# Side-chain swaps in a nanobody against Lactiplantibacillus prophage P3 protein 6

Target, prophage P3 protein 6 (possibly a single domain of it): MNNAQTRLNHARTTLQGTLLQLDYLQELVNETAMQDSQRAKISQQIHNIEVNNQGALKQLASVYEVPLVGIAK

Starting nanobody (VHH): EVQLVESGGGLVQPGGSLTLSCAASGFPVRDRIMAWYRQAPGKKRELVAFIADQGGTQYMDSVKGRFTISRDNAKNSVYLQMNSLRAEDTAVYYCAAYEVRRSGPSWGQGTLVTVSS

The site is a helical surface of the target. In the starting design, target L20 is surrounded by binder I33, L47, F50 and Y98. To one side, CDR2 meets target R12, T13 and Q16. To the other, binder framework residues K44 and R45 form salt bridges with target E31 and E27, respectively. Numbering is sequential along each chain and follows no antibody scheme.

All structures and effects on binding are computed, not measured. Each mutant is built on and compared with the best design so far, called the reference.

## 1. I33L

Once I33L is introduced, the predicted interaction with the target is essentially unaltered. Leucine at this CDR1 position rests against target Q16 and L20, as isoleucine does, although the binder settles differently and its A52 leaves target T13. An aliphatic side chain of the same size appears to serve equally well. The starting design remains the reference.

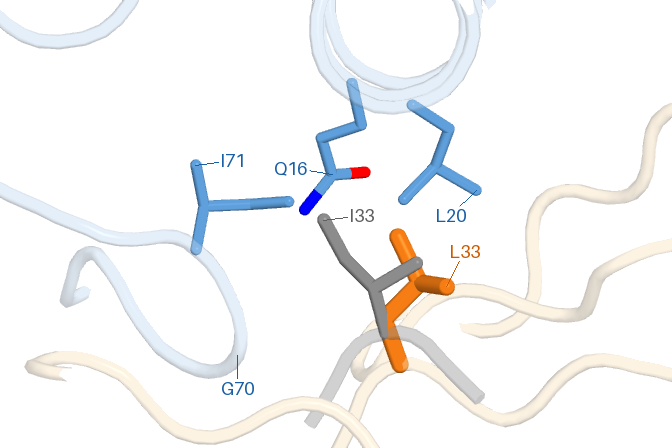
I33L with target Q16, L20, G70 and I71, showing the old side chain in gray, the new one in orange and target residues in blue. The close-ups each come from a single predicted structure, whose polar contacts are dashed; only those that persist from model to model count as bonds in the text.

## 2. I33L+D53T

When I33L+D53T is introduced, the modelled complex is weaker. In the reference, CDR2 residue D53 forms a salt bridge with target R12 and a hydrogen bond with Q16. The mutant cannot be placed reliably on the target. Since I33L alone is neutral, the cost in this background probably comes from D53T or from the combination. Neither swap is kept here.

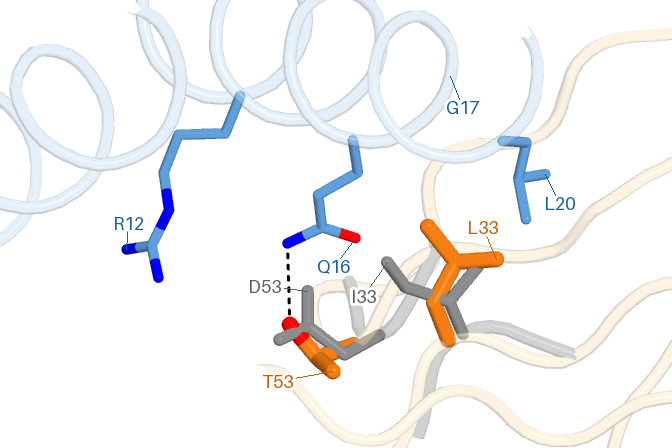
I33L+D53T with target R12, Q16, G17 and L20.

## 3. A35Y

With A35Y, computed binding comes out weaker than for the reference. Binder A35, in CDR1, only grazes target L20, and the tyrosine mutant has no dependable bound structure. One inference is that the space beside L20 is too small for an aromatic ring.

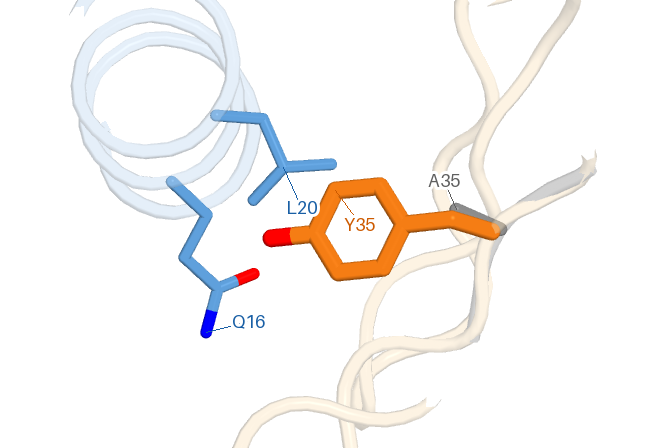
A35Y laid onto the earlier design's pose, with target Q16 and L20.

## 4. Y98M

Y98M seems to help binding in the predictions. Tyrosine at this CDR3 position contacts target L20, whereas methionine also reaches L19 and D23. A flexible, unbranched side chain may follow the helix surface better than a rigid ring.

The binder also repositions. Its Y37 and R45 come to lie against target Y24, and its L47 against Q21. Binder K44 leaves target L28, and the salt bridges to E31 and E27 disappear, which suggests that they are dispensable. The Y98M mutant becomes the reference.

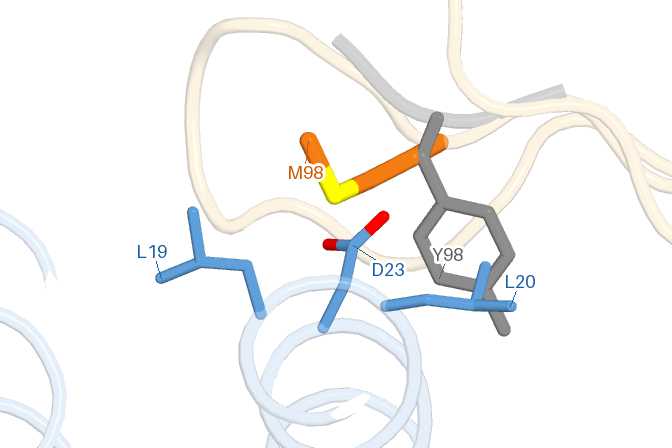
Y98M with target L19, L20 and D23, the old binder laid onto the new pose.

## 5. R102Q

R102Q in the binder is expected to lower affinity for the target sharply. In the new reference, CDR3 residue R102 lies along target Q26, I46 and H47, hydrogen bonds to Q26 and forms a salt bridge with E50. The mutant yields no trustworthy complex. Glutamine can still hydrogen bond, so the loss of charge or reach is a likely cause.

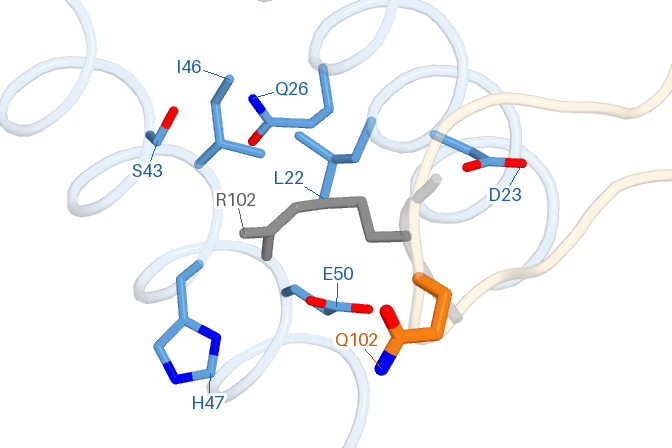
R102Q laid onto the earlier design's pose, with target L22, D23, Q26, S43, I46, H47 and E50.

## 6. A35V

For A35V, the computed verdict is strongly destabilizing for binding. Alanine's glancing contact with target L20 might seem to leave room for more hydrophobic bulk, yet with valine the binding mode becomes uncertain. Even a small branched side chain may crowd the interface or neighboring binder residues.

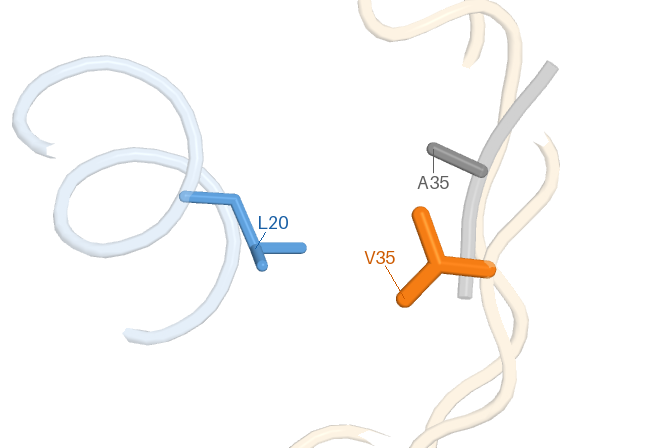
A35V with target L20.

## 7. I33E+R102S

Once I33E+R102S is introduced, the predicted interaction weakens greatly, and no reliable arrangement emerges. I33E puts a negative charge where isoleucine meets target Q16 and the nonpolar L20. R102S removes the long cationic side chain that pairs with target E50. Either could be harmful, and this mutant does not separate them.

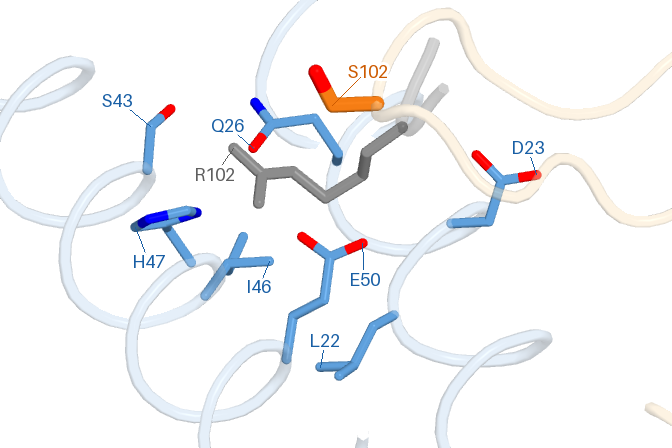
R102S from the double mutant, laid onto the earlier design's pose, with target L22, D23, Q26, S43, I46, H47 and E50.

## 8. I33H+A35W

When I33H+A35W is introduced, the modelled complex is much weaker, and its geometry is unresolved. Both swaps bring rings close to target L20, and histidine adds polarity. The result agrees with the other enlargements of binder A35, but a contribution from I33H cannot be excluded.

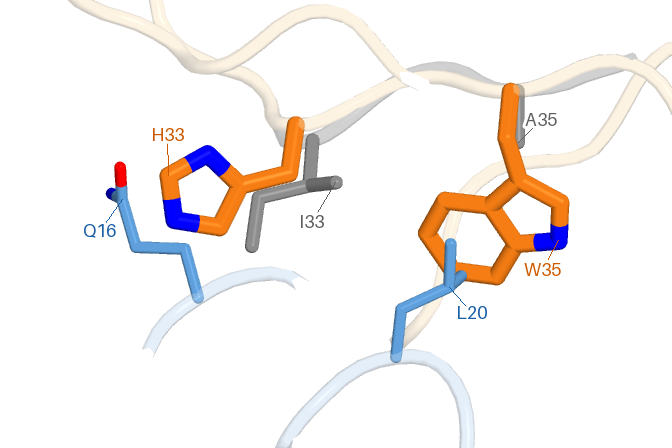
I33H+A35W laid onto the earlier design's pose, with target Q16 and L20.

## 9. F50M

With F50M, predicted binding comes out weaker than for the reference. CDR2 residue F50 covers target T13, G17 and L20. Methionine keeps T13 and L20 but trades G17 for Q16, and binder Q54 loses its hydrogen bonds to target T13 and Q16. Glycine leaves a shallow hollow on a helix, which a flat ring plausibly covers better than a thin chain. F50 stays.

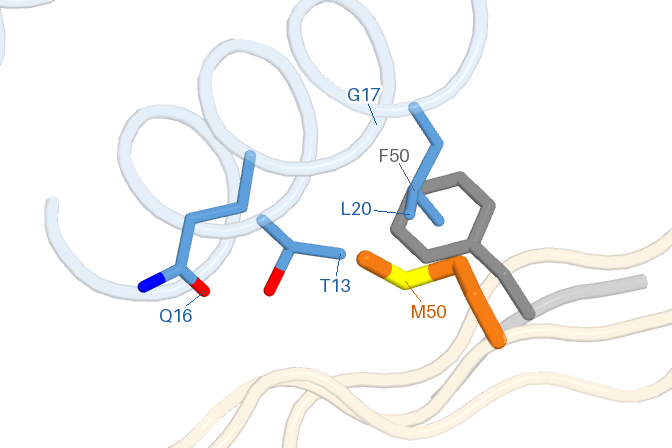
F50M with target T13, Q16, G17 and L20.

## 10. A35I

A35I seems to hurt predicted binding severely. Alanine's light touch on target L20 gives way to a complex that cannot be modelled with confidence. Tyrosine, valine and isoleucine each fare poorly as single swaps here, which points to a limit on size.

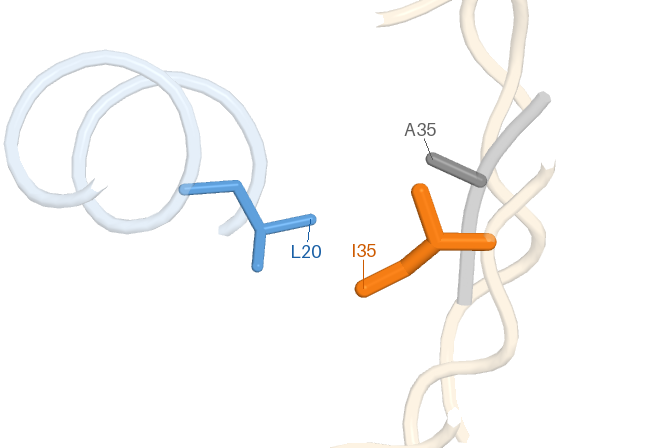
A35I with target L20.

## 11. I33Y

I33Y in the binder is expected to lower affinity substantially. Isoleucine fits against target Q16 and L20, while no credible placement is found for the mutant. Given that leucine is tolerated, the larger, more polar phenol ring is probably a poor match for this space.

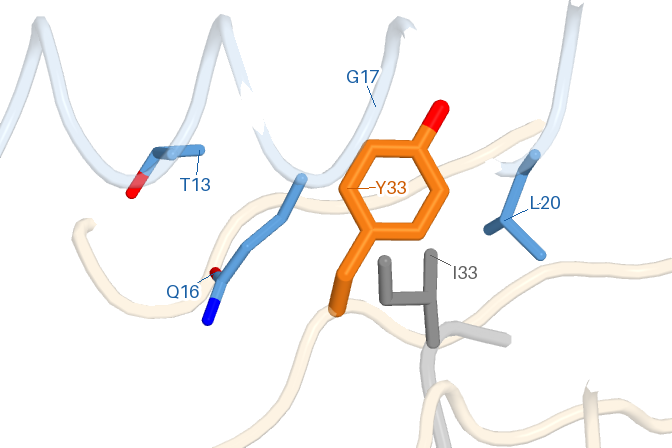
I33Y with target T13, Q16, G17 and L20.

## 12. Q54D+P105R

For Q54D+P105R, the predicted effect on binding is strongly destabilizing. In the reference, binder Q54 leans on target R12 and hydrogen bonds to T13 and Q16, while binder P105 sits against target D23, Y24 and E27. The mutant's contacts cannot be assigned reliably.

Both new charges look complementary to the nearby target residues, but that is apparently insufficient. Aspartate is shorter than glutamine and lacks its donor amide, and arginine lacks proline's compact rigidity. Either swap could be responsible.

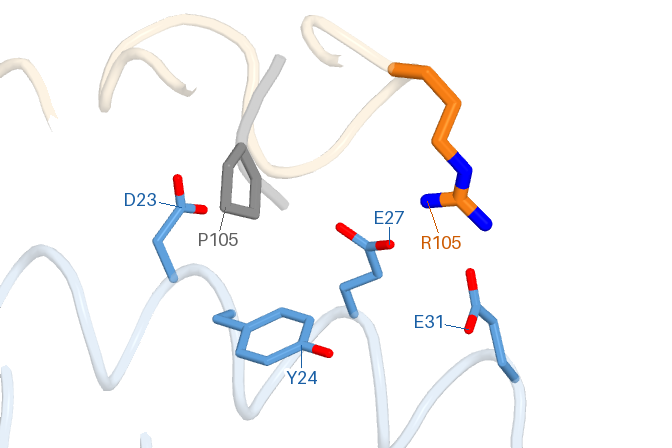
P105R from the double mutant, laid onto the earlier design's pose, with target D23, Y24, E27 and E31.

## 13. R101K

Once R101K is introduced, the computed interaction persists at about the same strength. Neither side chain at this CDR3 position holds a lasting contact with the target. Elsewhere, binder R102 and W107 gain packing against target E50 and E27, respectively, while binder Q54 loses its hydrogen bonds to T13 and Q16. These changes may offset each other, and the swap is not carried forward.

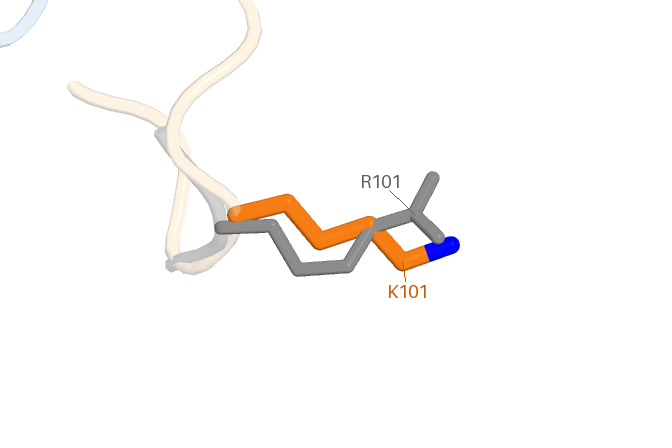
R101K, with no target residue close enough to be drawn.

## 14. R101Y

When R101Y is introduced, the modelled complex is tighter. Unlike arginine or lysine, tyrosine settles against target Q54 and K58. Its ring probably offers a surface for their aliphatic portions, and removing a positive charge near K58 may also help.

The binding orientation adjusts as well. Binder R45 regains its salt bridge with target E27, F50 meets Q16 and A52 meets T13. Binder Y37 and R45 lose their packing against target Y24, and L47 leaves Q21. The reference is now Y98M+R101Y.

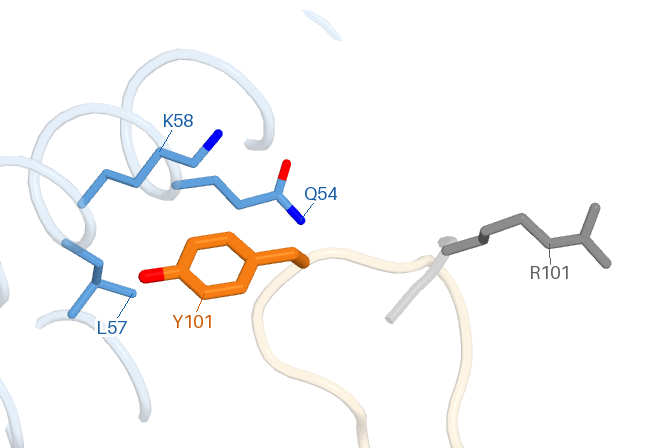
R101Y with target Q54, L57 and K58, the old binder laid onto the new pose.

## 15. D53T+P105I

With D53T+P105I, computed binding comes out stronger than for the reference. Binder T53 gives up the salt bridge with target R12 but keeps the hydrogen bonding to Q16 and now also rests against it. Binder P105 touches only target D23 in this reference, whereas isoleucine spans L20, D23 and Y24.

Binder Y37 gains contact with target L20 and Y24, and L47 returns to Q21. The salt bridge from binder R45 to target E27 is lost, as is the contact of F50 with Q16. Fuller nonpolar coverage of L20 and Y24 is a plausible explanation, but neither swap is tested alone. D53T also appears in the unfavorable mutant 2, so its effect may depend on context. Both swaps enter the reference.

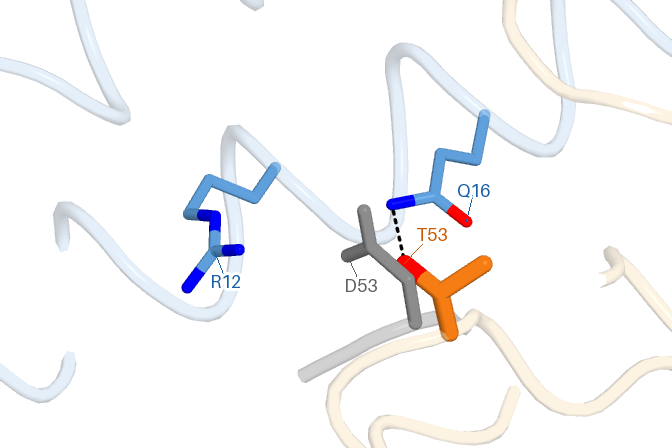
D53T from the double mutant, with target R12 and Q16.

## 16. A52L

A52L seems to hurt binding badly in the predictions. CDR2 residue A52 fits against target T13 and Q16, and the leucine mutant has no well-defined bound position. The loop presumably passes too close to the helix to admit a larger side chain.

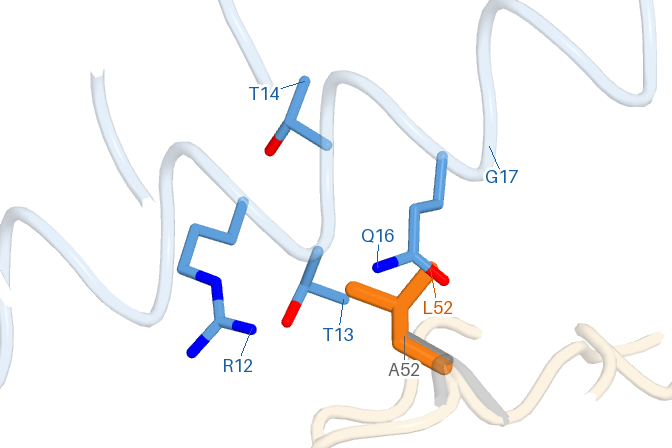
A52L laid onto the earlier design's pose, with target R12, T13, T14, Q16 and G17.

## 17. G56L

G56L in the binder is expected to lower affinity greatly. Glycine just brushes target T13, while leucine contacts N9, H10 and T13. However, binder L47 leaves target Q21, A52 leaves Q16, and binder Q54 loses a hydrogen bond to N9. The added bulk, or the loss of glycine's backbone freedom, may disturb CDR2 enough to outweigh the new contacts. G56 stays.

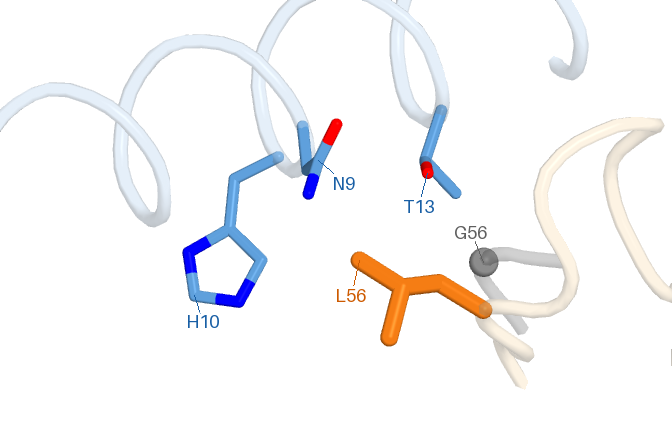
G56L with target N9, H10 and T13.

## The resulting design

The best design is mutant 15, which carries D53T+Y98M+R101Y+P105I. It is predicted to bind far better than the starting nanobody, and its interface is modelled with confidence.

Final sequence: EVQLVESGGGLVQPGGSLTLSCAASGFPVRDRIMAWYRQAPGKKRELVAFIATQGGTQYMDSVKGRFTISRDNAKNSVYLQMNSLRAEDTAVYYCAAMEVYRSGISWGQGTLVTVSS

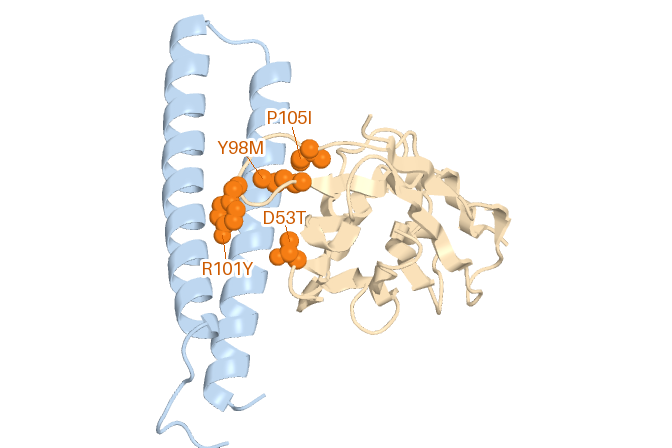
The whole final complex, with the target in pale blue, the binder in pale orange and side chains that differ from the start as orange spheres.

## What this target wants from a binder

The predictions favor a nonpolar enclosure of target L20, formed by binder I33, Y37, L47, F50, M98 and I105, with Y37, R45, I105 and W107 covering target Y24. Preferred binder side chains are a medium aliphatic at 33, an aromatic ring at 50 and methionine at 98. Isoleucine at 105 is favored together with threonine at 53.

Around this core, the models favor hydrogen bonds from binder T53 to target Q16 and from binder Q54 to target N9, T13 and Q16, plus tyrosine at binder 101 against target Q54 and K58. Binder R102 is best retained, since its replacement is costly where tested, although it is not among the final design's main contacts.

The predictions disfavor enlarging binder A35, A52 or G56, and placing rings or, less certainly, a negative charge at 33. Salt bridges to target R12, E27 and E31 appear expendable when close packing and hydrogen bonding are maintained.